# A minibinder for a response regulatory domain-containing protein

Our target was a response regulatory domain-containing protein from an Acidobacteriota bacterium.

Target sequence: MNLARSAPTLLASAPGAIKASASEIDIRSIPVTRILIVDDNPAVRRYLRAILEQQESWKVCGEARTGAEALHQVLEATPDLVVLDYQMPDLNGVDVARQIAEMFPKLPILMVTLHLSTQLSEAAREAGVRGACAKQDIGSVVEAVDLLLHDKTYFPMNSTAPSA

Starting binder: QKESSIEEMEALFERLLDAIEKPKAKKGNKFKFSKEEQKLFSMMLEYMENPDDEDMEEELIRMAKEAIEALEKSQ

The predicted pose of the binder on its target:
């Protein structure tokens, strides 16, 4: 096809590139990033959706309440990124992440959990998780997702603070 | 009893989200949750995960209702 597909970011184009594109390429037609939310609490899912969809180029393509539902939704919805809770009624998020990474090693996973520790962060990283946020810092989710979508990681150092 | 308290907190959470989102969506405006709104949501989420603190419950209900009322007046 052509090169336009490999440079999707409007901000990556110089002003002249925008000016030079005489065709009716609507910048609002940038590829939509599809995000799957996995958390058993419907209030958390509603809040995450509201935060994430503030970015016009991001869309929540599915929701899951359990690890088994998450595995099914990754196959059905084919997301570009997964936001994944650790504590779920059937499987923990590290085990789910390991299974997702085995099937889809390039799919970034952001863990968002109530109690983040150094030990959990290391287990998540070993399972293929690319970043972790505490639910208390849920406002950081937008930054974390953006980093993960650009092949970076997000593991805050304050995850070592749980010791008294 | 405890389940109905959690249900009430969840309903207030949804009303607060609606009060913030719906007026801005009507105007086509992008919006950003304020730091105060994010803090309130975080406290409500923490309560719903561990609903043992009755004093916190009363305070959160009051704060949520006040925030909703203020937002609806400013529409």

Every structure and every shift in binding here came from prediction, and none was measured.

## Helices 1 and 2

We began on binder helix 2, with Q38L+S42I+E49F. Q38 had grazed target Y47 and G139, S42 had grazed target K135 and Q136, and E49 had rested on target L114. Computed against the starting design, our current lead, this mutant was negative for binding. It found no convincing pose, so we had no contacts to explain why.

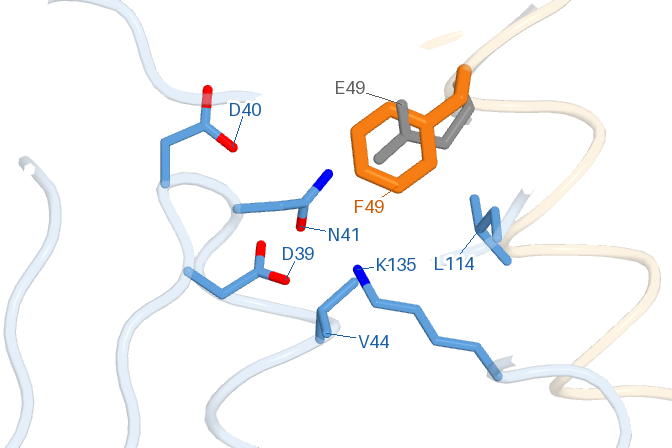
E49F near target N41, L114 and K135, with the old side chain gray, the new one orange and the target's residues blue. Each close-up shows one of several predicted models, with close polar atoms joined by dashes; the description keeps to bonds found in a majority of the models.

Next came F13L+Q38R. On helix 1, F13 had lain against target A43 and Y47, while Q38 only skimmed the surface. When introduced into this binder, the pair was predicted to impair binding severely. No dependable complex emerged. Losing the ring beside Y47 may have mattered, but the arginine could have contributed too.

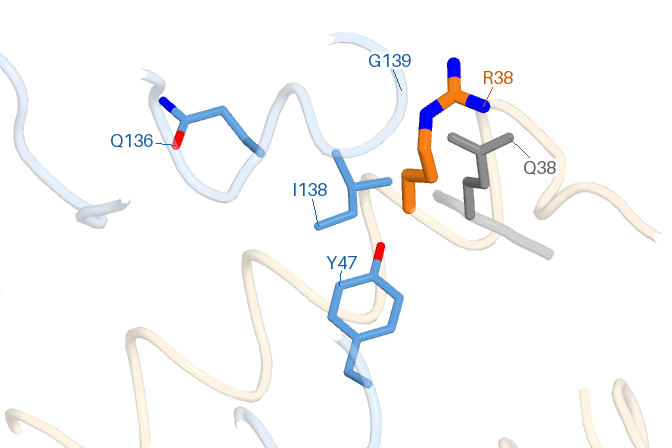
Q38R beside target Y47, I138 and G139.

D18F replaced a helix 1 aspartate that had formed a salt bridge with target R46. In this binder, the mutation reduced predicted binding. The phenylalanine hardly reached R46, so we had probably given up a charge pair and received little packing in return.

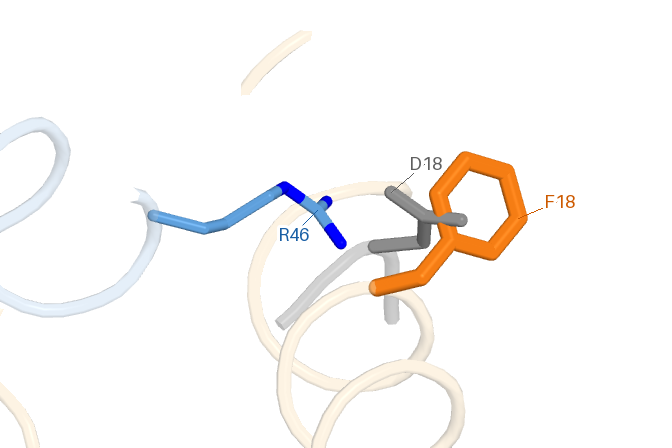
D18F beside target R46.

In E10D+E49I, we changed a helix 1 glutamate that had brushed target N41 and P42, together with the one on target L114. Under these mutations, modelled binding was worse than the current lead's. D10 brushed target N41 and A43, and I49 still leaned on L114. Such similar contacts did not explain the loss.

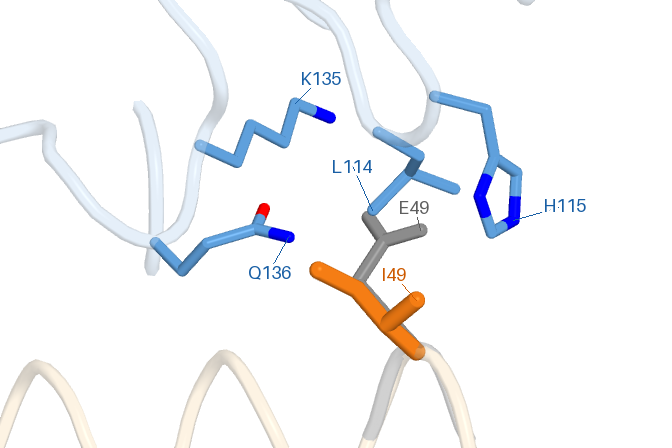
E49I near target L114 and K135, with the old binder laid onto the new pose.

## The loop and its flanking helices

F31S+F33L+Q38R took us into the binder's loop. F31 had just reached target Q54, F33 had covered target Y47, A50 and I51, and Q38 had skimmed the same tyrosine. Against the current lead, the computed result was negative for binding, and the binder's placement was uncertain. Removing both rings may have left too little hydrophobic surface against the target's helix.

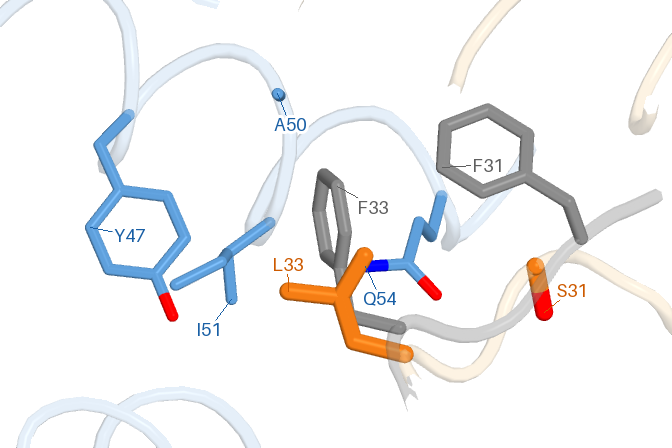
F31S+F33L near target Y47, A50, I51 and Q54, with the mutant laid onto the earlier pose.

What about F31H+E49W? F31 had only that light touch on target Q54, and E49 sat on target L114. Once introduced, the pair had essentially no effect on predicted binding, so we kept the current lead. W49 lay against target L114 and H115, binder Q38 gained target I138, and binder L45 gained L114. Extra contact evidently did not guarantee a better prediction.

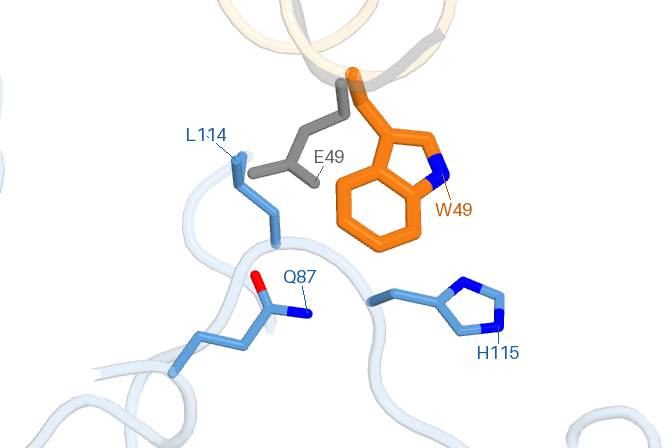
E49W near target Q87, L114 and H115, with the old binder laid onto the new pose.

F13N+L17V+E49V involved both helices. F13 had met target A43 and Y47, L17 had met target R46 and Y47 one turn along, and E49 had met target L114. In this binder, the combination sharply reduced modelled binding and left no clear pose. One plausible reading was that helix 1 had lost too much hydrophobic bulk.

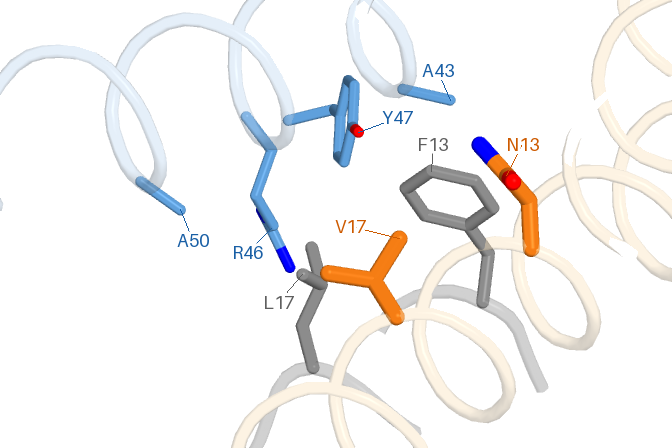
F13N+L17V facing target A43, R46, Y47 and A50.

With F13Y+Q38F+E69A, we altered the ring on target A43 and Y47, the glutamine near target G139, and a helix 3 glutamate with no lasting target contact. Under these mutations, predicted binding was far worse, and the complex was poorly defined. The added hydroxyl may have suited that nonpolar contact badly, or F38 may have crowded the interface.

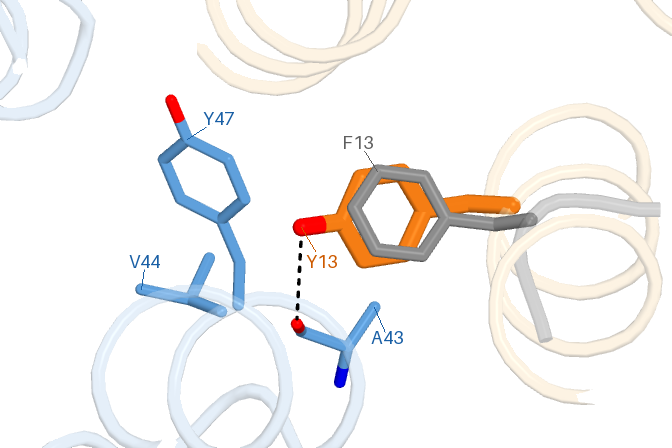
F13Y facing target A43, V44 and Y47.

Then we tried L17D+K30H+F31N. L17 had rested on target R46 and Y47. In the loop, K30 had hydrogen-bonded to the backbone of target Q54 and lain along Q54 and E56, with F31 nearby. Computed against the current lead, the mutant was strongly negative for binding and had no trustworthy pose. Burying a carboxylate in place of leucine was a possible cost, inseparable here from the loop changes.

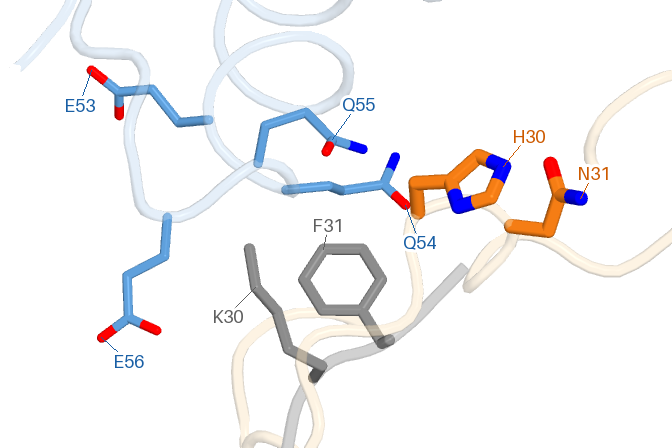
K30H+F31N near target Q54 and E56, with the mutant laid onto the earlier pose.

E10K+E21P+K30M changed the glutamate near target N41 and P42, a helix 1 salt bridge to target R46, and the lysine on target Q54 and E56. Introduced together, they were predicted to impair binding greatly. The binder found no settled position. Proline could neither pair with arginine nor donate a helical hydrogen bond, though its share of the damage remained unknown.

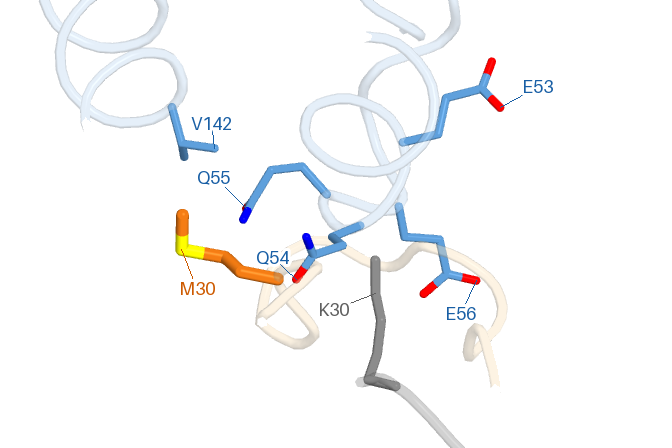
K30M near target Q54 and E56, with the mutant laid onto the earlier pose.

## The helical faces opposite target R46 and Q136

In E14N+Q38L+L45Y, E14 had formed a salt bridge with target R46, Q38 had made only glancing contact, and helix 2's L45 had nestled against target V44 and Y47. In this binder, the set reduced expected binding steeply, with no reliable arrangement. Tyrosine may have been too large for the leucine's space, but it was never tested alone.

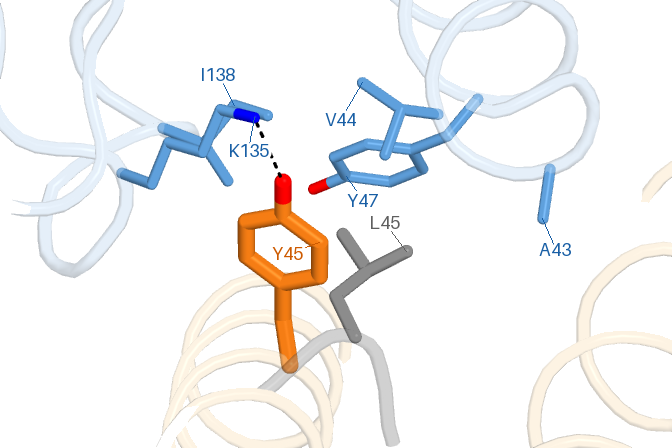
L45Y among target A43, V44, Y47 and I138.

L17V by itself shortened the side chain lying on target R46 and Y47. Under this mutation, computed binding was worse. Valine kept Y47 but lost R46, which suggested that leucine's extra reach mattered. Valine's weaker preference for helices may also have played a part.

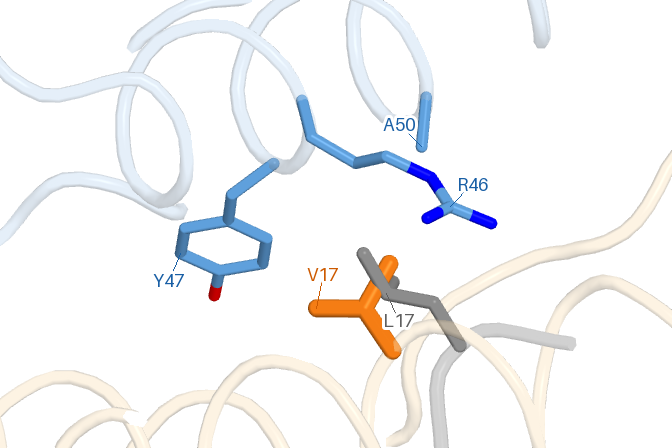
L17V beside target R46, Y47 and A50.

S42A removed the hydroxyl from a helix 2 serine that had scarcely met target K135 and Q136. Computed against the current lead, it was positive for binding, and we carried it forward. Alanine now settled against Q136. A small, helix-favoring side chain probably fitted closely without the cost of stripping water from a hydroxyl.

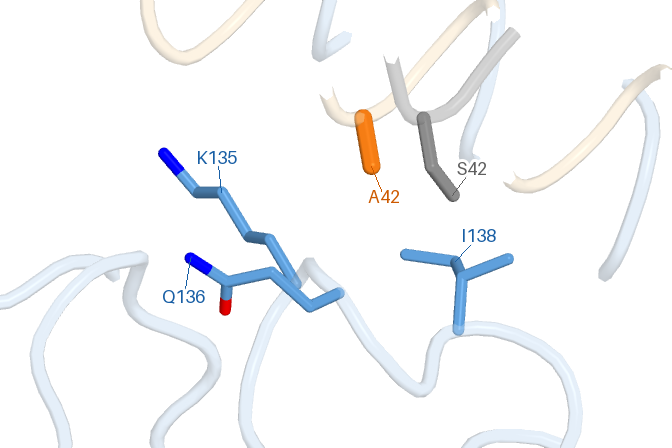
S42A beside target K135, Q136 and I138.

On that background came D18L+E46K+E49I. D18 had paired with target R46, helix 2's E46 had lightly touched target L114, H115 and Q136, and E49 had rested on L114. When introduced, these mutations were predicted to impair binding severely, and no credible pose remained. Losing the D18 salt bridge was one likely cost, as with D18F, but we had removed three acidic side chains at once.

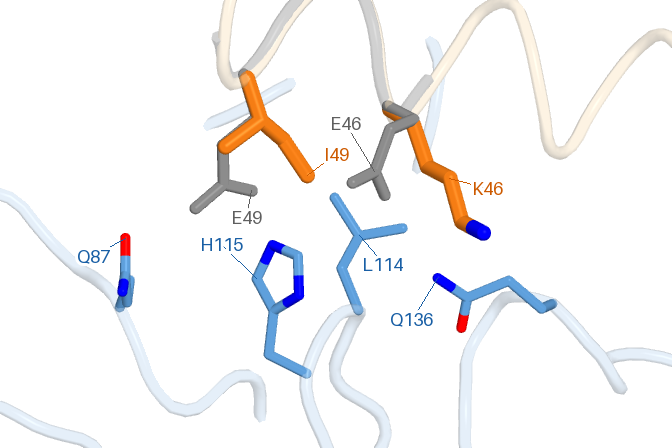
E46K+E49I near target L114, H115 and Q136, with the mutant laid onto the earlier pose.

F13D+E49Y exchanged the ring on target A43 and Y47 for an acid, and the acid on target L114 for a ring. In this binder, that reduced predicted binding. The binder adopted a different pose, with D13 forming a salt bridge to target R46 while touching and hydrogen-bonding to Y47. Y49 lay on L114 and hydrogen-bonded to target K135. These new polar contacts apparently could not make up for the original fit.

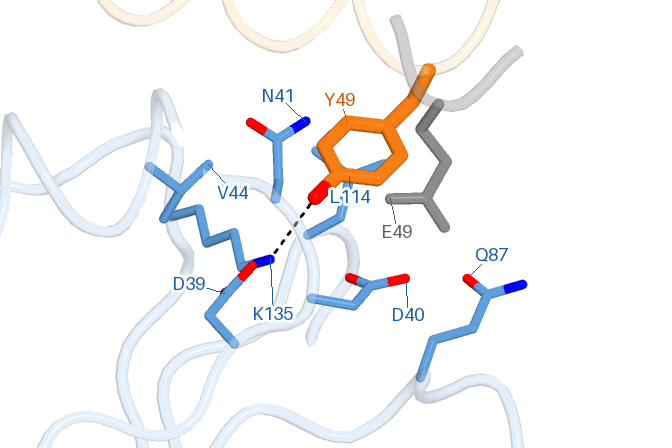
E49Y near target N41, L114 and K135.

Next was E10Y+E14N+E46Y. In the current lead, these glutamates made only faint contact: E10 with target N41 and P42, E14 with target R46, and E46 with target L114, H115 and Q136. Under the three mutations, modelled binding was better, and this mutant became the current lead.

Y10 rested on P42, N14 made hydrogen bonds to R46, including through backbone, and binder Y46 lay against L114 and Q136. Binder F33 gained target Q54, and binder L45 gained target A43 and I138. Meanwhile, binder F31 lost a backbone hydrogen bond to Q54, and binder A42 lost its packing against Q136. Replacing loosely engaged charges with closer-fitting neutral groups may have helped, although no single mutation could take the credit.

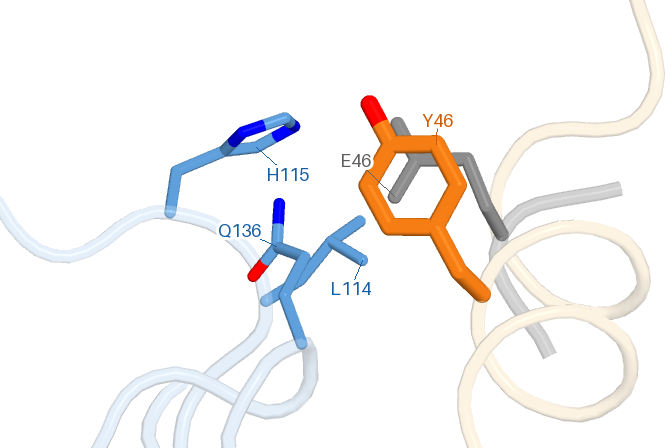
E46Y beside target L114, H115 and Q136.

## Around target Y47 and A50

L17K+F33L changed the leucine now resting on target R46 and the loop ring spanning target Y47, A50, I51 and Q54. Computed against the current lead, the pair was strongly negative for binding, with no well-defined complex. A lysine beside R46 could have been repelled, though the loop mutation may have added to the loss.

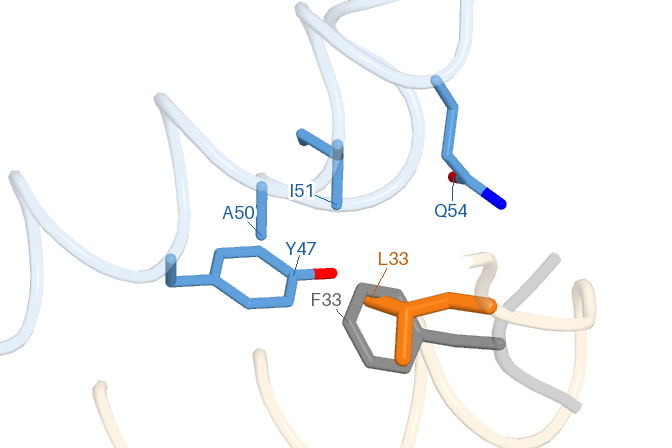
F33L facing target Y47, A50, I51 and Q54.

F33I+Y46M replaced that same loop ring, along with the tyrosine on target L114 and Q136. When introduced into this binder, the pair improved predicted binding, and we kept both. I33 held only target Y47, while M46 lay along target L114, K135 and Q136. Binder L17 gained target A50, and binder Y10 lost target P42. Flexible methionine may have followed the surface better, or the smaller loop residue may have let helix 1 settle differently.

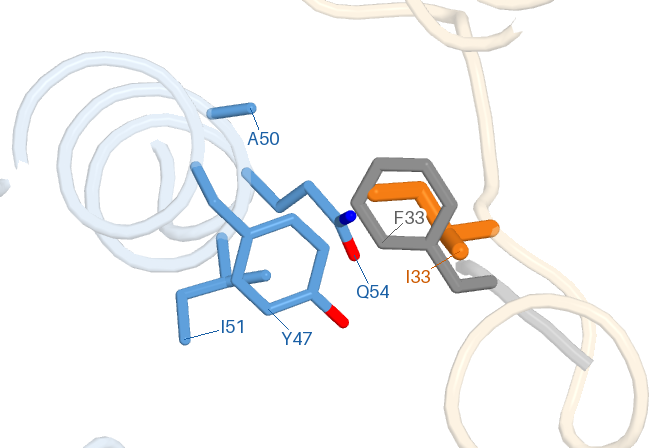
F33I facing target Y47, A50, I51 and Q54.

In L17E+I33S, the leucine had been lying on target R46 and A50, and the isoleucine on target Y47. In this binder, the mutations greatly reduced predicted binding, and no pose was convincing. Even with R46 nearby to attract a glutamate, this patch seemed to need nonpolar contact.

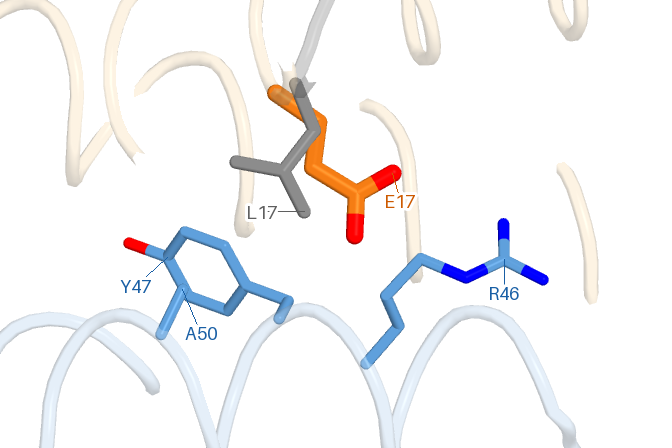
L17E beside target R46, Y47 and A50.

## The whole interface

Our best design was therefore the one reached with F33I+Y46M. Relative to the start it carried E10Y+E14N+F33I+S42A+E46M, and its predicted binding was far better, with a well-defined modelled interface.

Final binder: QKESSIEEMYALFNRLLDAIEKPKAKKGNKFKISKEEQKLFAMMLMYMENPDDEDMEEELIRMAKEAIEALEKSQ

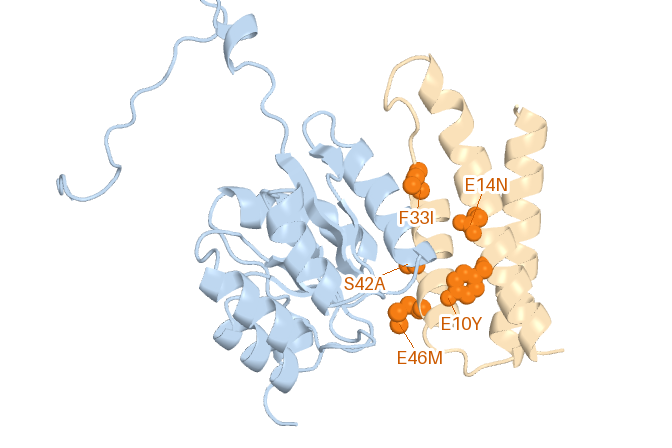
The final complex, with the target pale blue, the binder pale orange and side chains that differ from the start as orange spheres.

So what did this target want? The predictions favored a hydrophobic face around target A43, V44, Y47 and A50, supplied by binder F13, L17, F31, I33, F41 and L45. Leucine outdid valine at 17, and every mutant that replaced F13 or L45 fared worse, though always alongside other mutations. Position 33 did not require a ring, at least with M46 present, and F41 was never varied.

Around target R46, the predictions favored acids at binder 18 and 21, with the clearest evidence for D18, and accepted a hydrogen-bonding asparagine at 14. Binder Y10 ended up hydrogen-bonded to target N41. Toward target L114, K135 and Q136, the favored design had a small alanine at 42 and a flexible methionine at 46. It retained E49, which formed a salt bridge with K135 and a hydrogen bond with N41 despite lying near the target's acidic D39 and D40. No mutant that replaced it came out ahead.

The combinations to avoid, on these predictions, were those that put charge at binder 13 or 17, enlarged L45, or removed the D18 or E21 salt bridges to target R46.